# Designing an antibody against a hydrogenase formation chaperone

The target was a HypC/HybG/HupF family hydrogenase formation chaperone from a Chloroflexota bacterium.

Target sequence: MCRAEPREVLQLDDGRAQVLYDGEPRWVAANGMPALVPGDYVVVYAGEAIELMDRDEAEDILRFNAQLEQMLEEAST

Starting antibody Fv, numbered sequentially along each chain: VH: EVQLVQSGAELKKPGESLKISCKASGYFDPYDWIVWVRQMPGEGLEWMGSIRPFFIRTRYSLSFEGRVTFSVDKSTTTAYLQWSSLKVSDSAIYYCARRHSLLPLSPELDPWGQGTLVTVSS VL: DIVMTQSPSSLSASVGDRVTITCRASQSYSNGRNWYQQKPGKAPKVLIYAASNLQSGIPSRFSGSGSGSHFTLTISSLQPEDFATYYCQEYGGRSTITFGQGTKVEIK

The predicted pose of the binder on its target:
Amino acid sequence: MCRAEPREVLQLDDGRAQVLYDGEPRWVAANGMPALVPGDYVVVYAGEAIELMDRDEAEDILRFNAQLEQMLEEAST
Amino acid sequence: EVQLVQSGAELKKPGESLKISCKASGYFDPYDWIVWVRQMPGEGLEWMGSIRPFFIRTRYSLSFEGRVTFSVDKSTTTAYLQWSSLKVSDSAIYYCARRHSLLPLSPELDPWGQGTLVTVSS
Amino acid sequence: DIVMTQSPSSLSASVGDRVTITCRASQSYSNGRNWYQQKPGKAPKVLIYAASNLQSGIPSRFSGSGSGSHFTLTISSLQPEDFATYYCQEYGGRSTITFGQGTKVEIK
Repeated sequence: MCRAEPREVLQLDDGRAQVLYDGEPRWVAANGMPALVPGDYVVVYAGEAIELMDRDEAEDILRFNAQLEQMLEEAST
Repeated sequence: EVQLVQSGAELKKPGESLKISCKASGYFDPYDWIVWVRQMPGEGLEWMGSIRPFFIRTRYSLSFEGRVTFSVDKSTTTAYLQWSSLKVSDSAIYYCARRHSLLPLSPELDPWGQGTLVTVSS
Repeated sequence: DIVMTQSPSSLSASVGDRVTITCRASQSYSNGRNWYQQKPGKAPKVLIYAASNLQSGIPSRFSGSGSGSHFTLTISSLQPEDFATYYCQEYGGRSTITFGQGTKVEIK
């Protein structure tokens, strides 16, 4: 089961948003979210931005996930 | 399955403090919100604010900021709604509801608590 | 914040009628367009989530549609147990929540 994770919007183009996905830019559909601007955080599912998330909430989740990932990497070494 | 059980009805006088509870039957994860909703007699549903229990982050609607306080006890998985000084106009039913955004296709408020009736009269 | 306008505010209809309730939002920040039913003395119950998805256990006569700032709830053949108040709901930016003002459905 994959958890949804907030992604930073880098730029917008005609109903699409470019997001930072695991360190790489990717384009996702954003037709249902016309008010997006660069620097927003969105939840992405199946190639679509589906929800806007506040920056502080997104940063909390990303920080938690990074700490968890680091703990798992250390356990595997 | 998650359940939300709210504390019982309250009969209070103006100026008294009050803390009502909403107990969840499972752990909170980073994606959970507990949402507080007021329903005044004969009126619609009104969002008061929300709390993310895992991070203990609060969001108040403009109408309620400074008038109520949300809190959480993670060890008992219980959320609280609190007034420092009740008014007669606080007489209403208060619901808690959960949003769990683990899967993006589940954006609904589900479950809802059964509601807590608060009556404030002199 | 989002302003939600729900229409109509009340209606009376006969058993078997098709009923349509609409919601318009001033902005759209998510696909969290949900519909709830509330009966007197009871907590609200979800009918439709994410605009068009029927909640488990809800009769198929209920359906939702729409996108962006405009969405609808339809009851294809009104039943006596559908006497209730219906609310639309959407998420605003910054994790805000907005409900429509409600539609009271009365059976003639």

Every structure and outcome here was predicted by computation, and none was measured.

## Mutant 1

Heavy F55->L + heavy R59->N + light N31->D greatly underperformed the starting design in silico. The antibody could no longer be placed reliably. Heavy F55 had covered target helix residues D60, I61 and F64, heavy R59 had paired with target D54, and light N31 had touched target I50. Losing a positive charge and adding a negative one probably suited this acidic surface poorly.

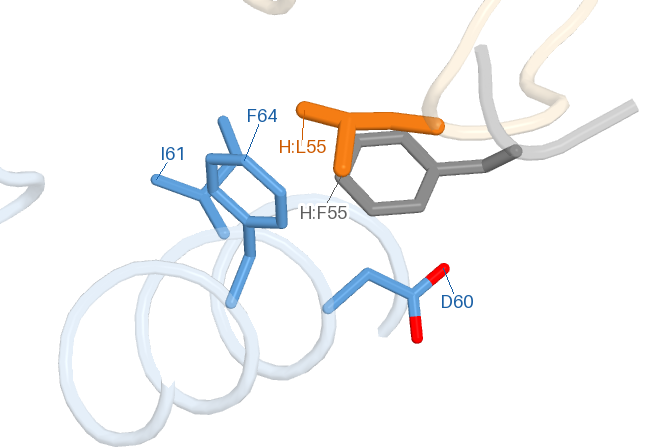
Heavy F55->L beside target D60, I61 and F64, with the old side chain gray, the new one orange and target residues blue. These views use one predicted model apiece and draw its polar contacts as dashes; only those that persist from model to model count as bonds in the text.

## Mutant 2

With heavy R99->G + heavy L102->R + light G93->A, the modelled interface deteriorated severely. No dependable complex emerged. Glycine could not replace the salt bridge from heavy R99 to target E51, and arginine put a charge where heavy L102 had met target M1. Light G93 had only grazed target L52.

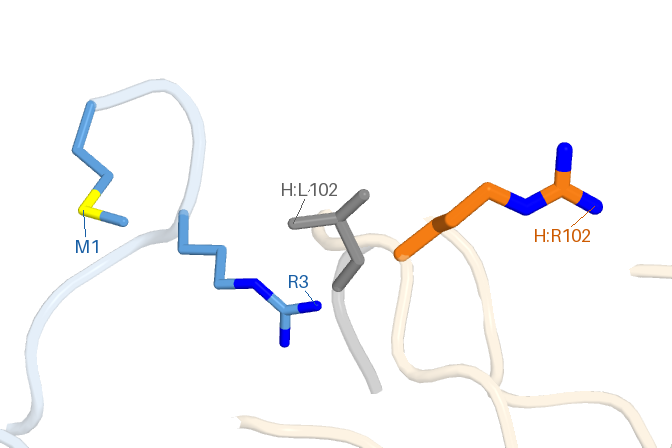
Heavy L102->R with target M1 and R3.

## Mutant 3

Light N31->R + light G93->Y + light R94->P was predicted to be helpful and became the incumbent. In CDR-L1, R31 kept the contact with target I50, added a backbone-to-backbone hydrogen bond to it, and formed a salt bridge with target E48. In CDR-L3, Y93 spread across target L52, M53 and D54, a surface glycine had no side chain to cover, while P94 stayed against D54.

Light Y29 also reached target P34, and light S95 gained a hydrogen bond to target D54. The broader light-chain footprint plausibly explained the gain, though no single replacement could be credited.

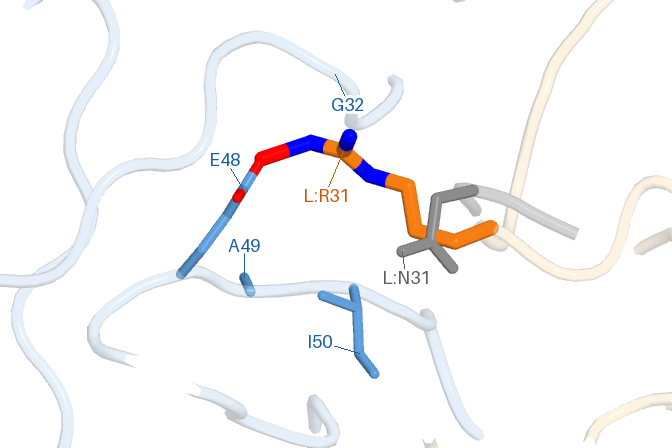
Light N31->R with target G32, E48, A49 and I50.

## Mutant 4

Heavy L102->D + heavy L105->T + light R31->S underperformed the incumbent in silico. Heavy position 102 left target A4 and only brushed C2, while heavy T105 lost the leucine's contact with target Y45. Light S31 gave up the salt bridge to target E48 and the backbone bond to I50. The shorter, polar side chains seemed unable to cover the same hydrophobic surface.

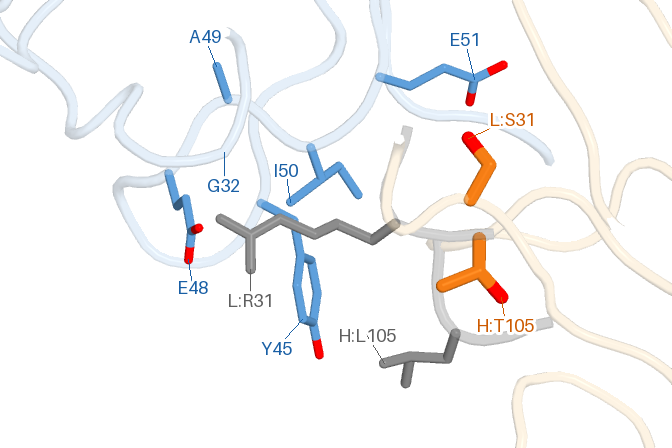
Light R31->S and heavy L105->T with target G32, Y45, E48, A49, I50 and E51.

## Mutant 5

Heavy D29->N + heavy F54->I + light P94->G was predicted to be very harmful. The binding mode became uncertain. Heavy D29 had no stable contact in the incumbent, whereas heavy F54 had rested against target F64 and light P94 against target D54. Removing an aromatic pairing or loosening CDR-L3 with glycine may have been responsible.

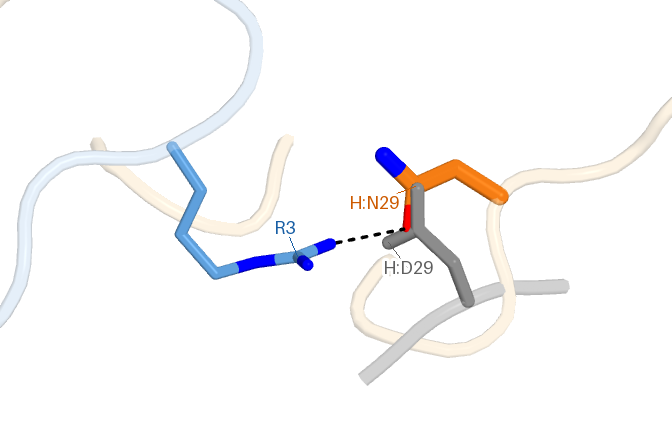
Heavy D29->N with target R3.

## Mutant 6

The modelled interface deteriorated sharply under heavy R52->H + heavy F55->K + light R31->I. No trustworthy placement remained. The replacements removed the arginines that had paired with target E57 and E48, and put lysine where heavy F55 had lain against target D60 and F64. Lysine might complement an aspartate, but it offers no flat face to a neighboring ring.

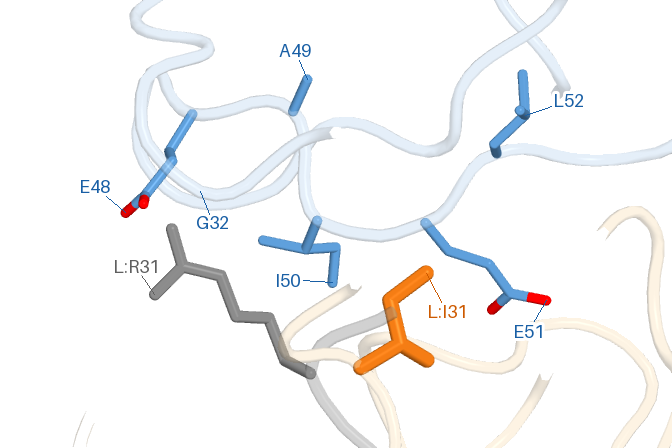
Light R31->I, laid onto the earlier design's pose, with target G32, E48, A49, I50, E51 and L52.

## Mutant 7

Heavy Y31->E + heavy R59->Y fell far below the incumbent in silico. The model could not settle on a complex. Heavy Y31 had contacted target R3 and I61, and heavy R59 had formed salt bridges with target D54 and D56. Both replacements made the antibody more negative, which probably worked against it near the acidic helix.

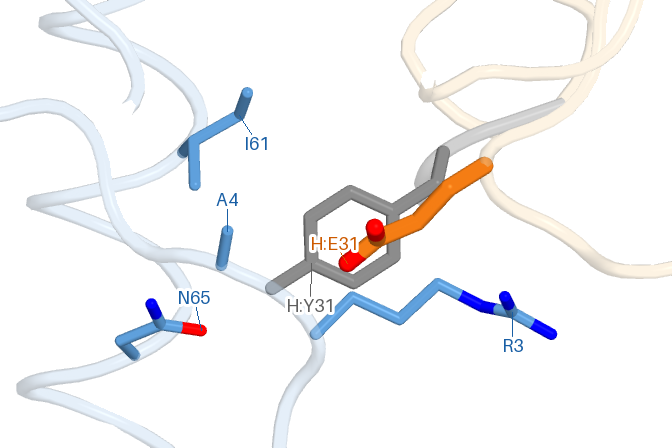
Heavy Y31->E with target R3, A4, I61 and N65.

## Mutant 8

Heavy P104->L + light R31->N + light S95->N improved the modelled interface, and this mutant became the incumbent. Heavy L104 left the proline's partners, target Y45 and I50, and only skimmed C2 and A4. Its neighbors gained, however: heavy L102 met target E51, and heavy L103 met target A4 and E5. Removing proline may have let CDR-H3 settle differently.

Light N31, the starting residue again, lost the salt bridge to target E48 but hydrogen-bonded to the backbone of I50 and, through its own backbone, to E51. Light N95 kept the hydrogen bond to target E57 but not that to D54. Salt bridges from heavy R52, R57 and R99 to target E57, D56 and E51, respectively, also disappeared, so those pairings were evidently dispensable here.

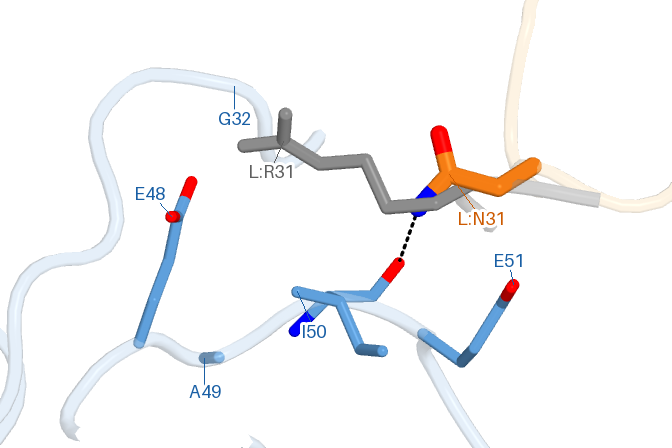
Light R31->N with target G32, E48, A49, I50 and E51.

## Mutant 9

Heavy W33->F + heavy R59->V + heavy L103->F was predicted to be strongly harmful. The antibody shifted on the target. Heavy L103 had nestled among target A4, E5, P6, V43, M53 and I61, but phenylalanine reached only M1, suggesting that the ring did not fit this largely hydrophobic pocket. Heavy F33 kept little of the tryptophan's contact with target E57, and heavy V59 lost the salt bridge to target D54.

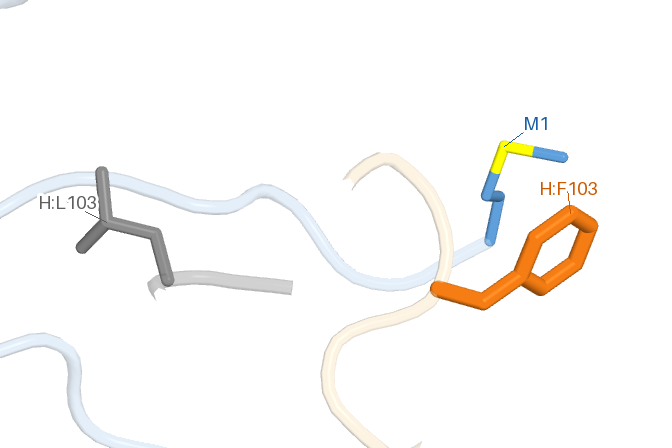
Heavy L103->F with target M1, the old binder laid onto the new pose.

## Mutant 10

For heavy F55->K + light Y29->H, the modelled interface deteriorated drastically. There was no credible complex to inspect. Heavy F55 had covered target D60, I61 and F64, and light Y29 had leaned on target P34. Aromatic rings stack well against both phenylalanine and proline, and the more polar replacements probably served less well.

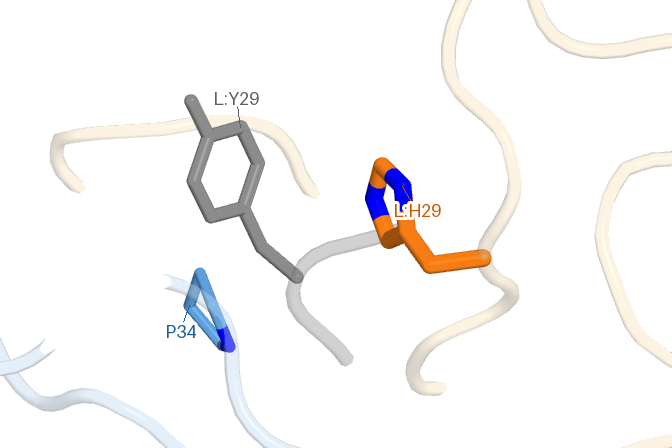
Light Y29->H, laid onto the earlier design's pose, with target P34.

## Mutant 11

Heavy R52->K + heavy L104->D + light P94->N underperformed by a wide margin in silico. Its placement was unreliable. Lysine preserved the charge of heavy R52, which had touched target E57 and paired with D60. Heavy L104 had made little contact, but aspartate brought a negative charge beside the pocket-filling L103, while light N94 removed the proline at target D54. The cause could not be isolated.

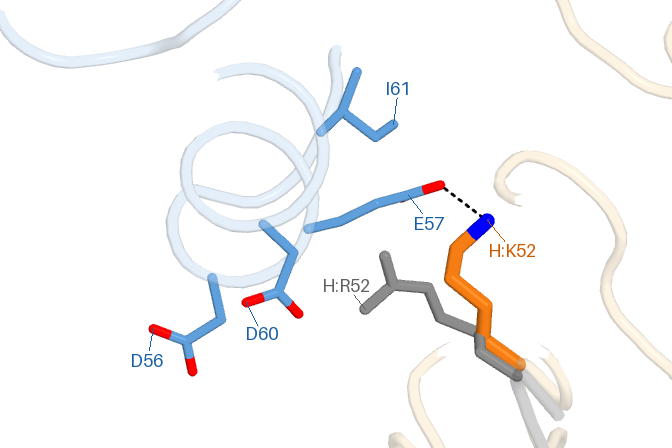
Heavy R52->K with target D56, E57, D60 and I61.

## Mutant 12

Heavy P30->L + heavy L105->S was predicted to be harmful. Heavy L30 kept the contact with target F64 and added I61, but heavy S105 lost target Y45, and the backbone bond from light N31 to target E51 disappeared. As in mutant 4, a small polar residue at heavy 105 left Y45 without that partner, suggesting a need for hydrophobic reach.

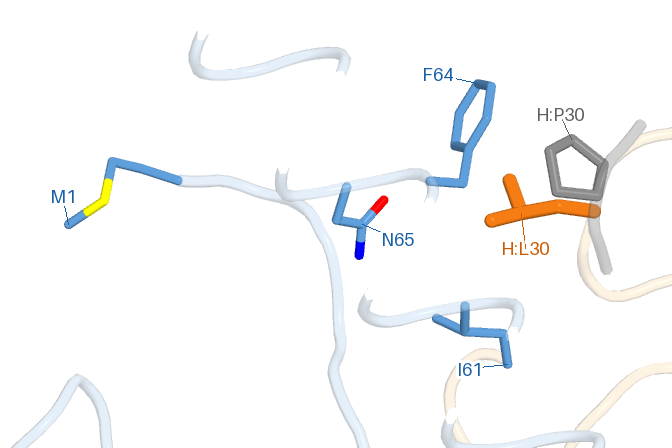
Heavy P30->L with target M1, I61, F64 and N65.

## Mutant 13

The modelled interface deteriorated greatly with heavy Y31->F + heavy F54->I. Heavy Y31 had touched target I61 and hydrogen-bonded to the backbone of A4. Phenylalanine, lacking the hydroxyl, lay against target R3 and F64 instead, and heavy I54 lost F64. The antibody shifted, and new salt bridges to target R3 and E57 did not compensate. Apparently conservative replacements may thus have removed features that positioned the heavy chain.

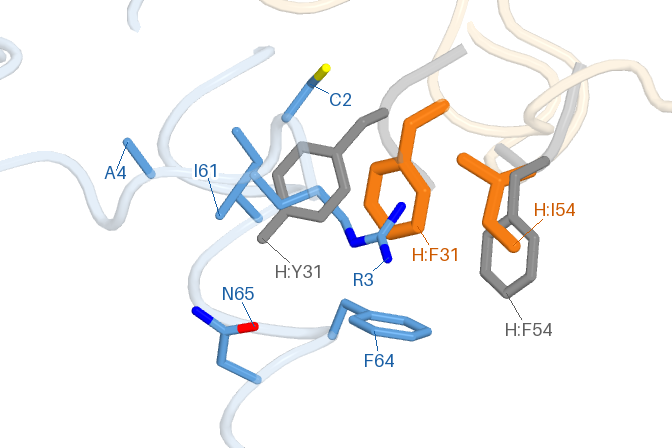
Heavy Y31->F and heavy F54->I with target C2, R3, A4, I61, F64 and N65.

## Mutant 14

Heavy R52->W + light S30->T + light Y93->V badly underperformed the incumbent in silico. Heavy W52 contacted target E57, D60 and I61 but could not keep the salt bridge to D60. Light T30 lost the serine's hydrogen bond to target E51. Light V93 retained only target L52, probably being too short to span M53 and D54 as tyrosine had.

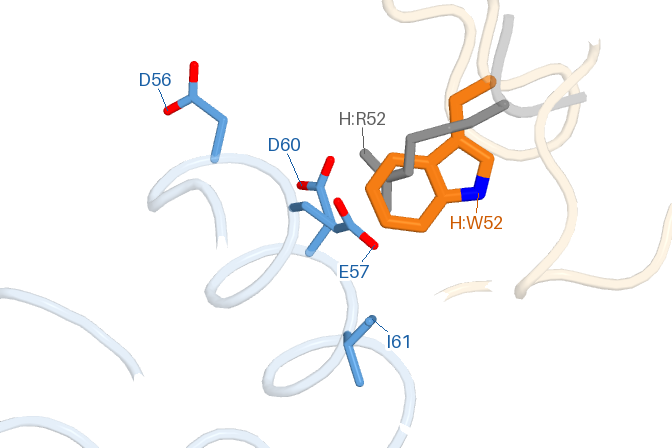
Heavy R52->W with target D56, E57, D60 and I61.

## Mutant 15

With heavy S101->T + heavy L103->V, the modelled interface deteriorated. Heavy T101 lost the serine's hydrogen bond to target E57. Heavy V103 left the pocket around target V43, M53 and I61 and touched only M1. Both a larger and a smaller hydrophobic residue had now vacated this site, suggesting that leucine's shape mattered, although neither was tested alone.

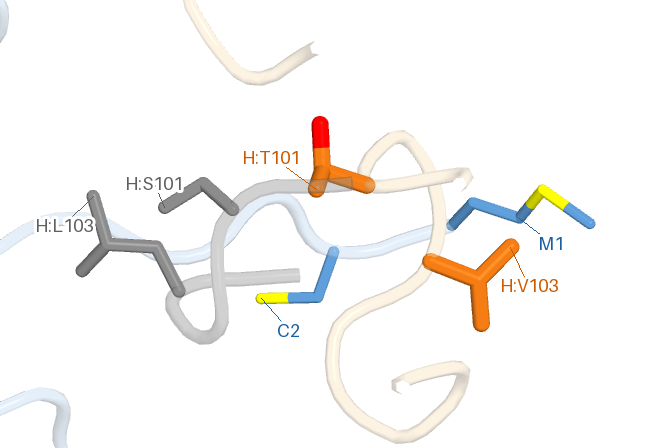
Heavy L103->V and heavy S101->T with target M1 and C2, the old binder laid onto the new pose.

## Mutant 16

Heavy R52->L + light Y93->G + light P94->R was predicted to be harmful. Heavy L52 lost the salt bridge to target D60 and only brushed E57 and D60. The light replacements restored the starting residues: G93 surrendered the tyrosine's coverage of target L52, M53 and D54, and R94 made only glancing contacts. Heavy Y31 gained target F64 and a hydrogen bond to N65, apparently too little to offset these losses.

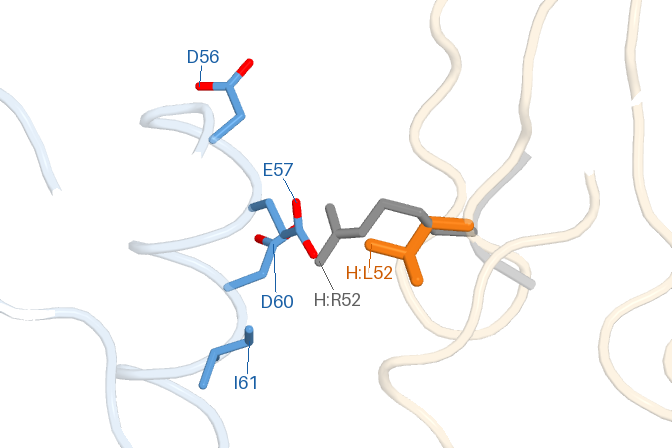
Heavy R52->L with target D56, E57, D60 and I61.

## Mutant 17

Light Y29->N + light P94->G made the modelled interface deteriorate steeply. Light N29 traded the ring contact with target P34 for a hydrogen bond to the backbone of I50. Light G94 left target D54 and barely reached L52, and the antibody shifted. The ring and the rigid proline may together have held the light chain in position.

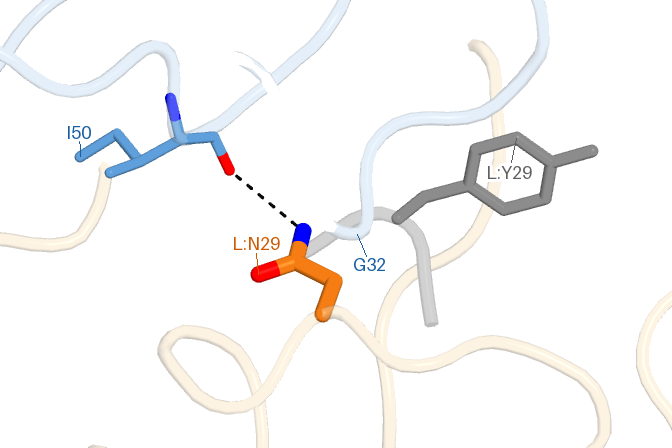
Light Y29->N with target G32 and I50, the old binder laid onto the new pose.

## Mutant 18

Heavy R52->L + light Y91->L outperformed the incumbent in silico and replaced it. Heavy L52 again gave up the salt bridge to target D60 and only grazed E57. Heavy Y31 gained target F64 and a hydrogen bond to N65, while heavy R57 settled against target D56 and no longer sat near the like-charged target R63. Heavy P30 lost target F64, and heavy S101 lost its bond to target E57.

Light position 91 made no stable target contact before or after, so contacts did not explain its role. Heavy R52->L had also appeared in mutant 16, which suggests that the light-chain replacements made the difference between the two.

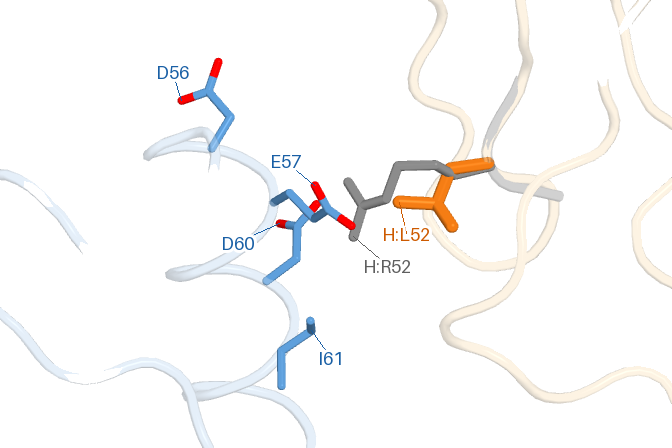
Heavy R52->L with target D56, E57, D60 and I61.

## The resulting design

Mutant 18 was the best design overall, with a confidently modelled interface that far outperformed the start in silico. It carried heavy R52->L + heavy P104->L + light Y91->L + light G93->Y + light R94->P + light S95->N.

Final sequence: VH: EVQLVQSGAELKKPGESLKISCKASGYFDPYDWIVWVRQMPGEGLEWMGSILPFFIRTRYSLSFEGRVTFSVDKSTTTAYLQWSSLKVSDSAIYYCARRHSLLLLSPELDPWGQGTLVTVSS VL: DIVMTQSPSSLSASVGDRVTITCRASQSYSNGRNWYQQKPGKAPKVLIYAASNLQSGIPSRFSGSGSGSHFTLTISSLQPEDFATYYCQELGYPNTITFGQGTKVEIK

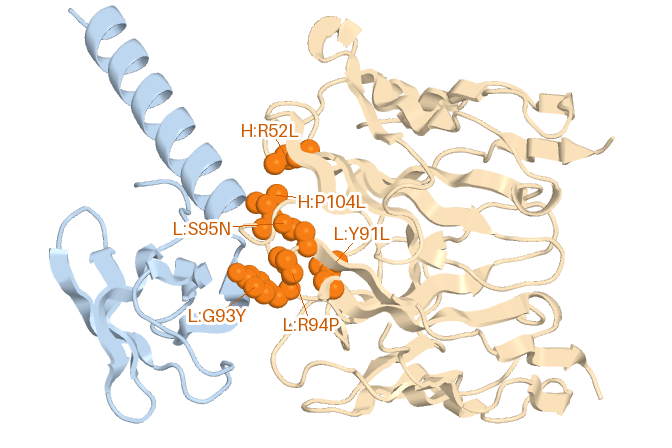
The whole final complex, with the target pale blue, the binder pale orange and side chains that differ from the start as orange spheres.

## What this target wants from a binder

The predictions favored hydrophobic residues of the right shape in CDR-H3: leucine at heavy 103 in the pocket formed by target A4, E5, P6, V43, M53 and I61, with heavy L102 against target E51 and M53 and heavy L105 against target Y45 and I50. They also favored aromatic heavy Y31, F54 and F55 around target F64, with the tyrosine hydrogen-bonding to N65.

On the light chain, the favored arrangement placed Y29 against target M33 and P34, Y93 across the L52 to D54 stretch, and rigid P94 at D54. Polar contacts completed it: heavy R57 paired with target D56 and D60, heavy W33 and light N95 hydrogen-bonded to target E57, and the light N31 backbone bonded to target E51.

The predictions disfavored mutants that added acidic residues, removed the contacting aromatic rings, resized heavy L103, made heavy L105 small and polar, or replaced light P94 or heavy R59. Because replacements always came in groups, these preferences remained inferences. Extra salt bridges did not reliably help, and appeared to matter less than well-fitted side chains.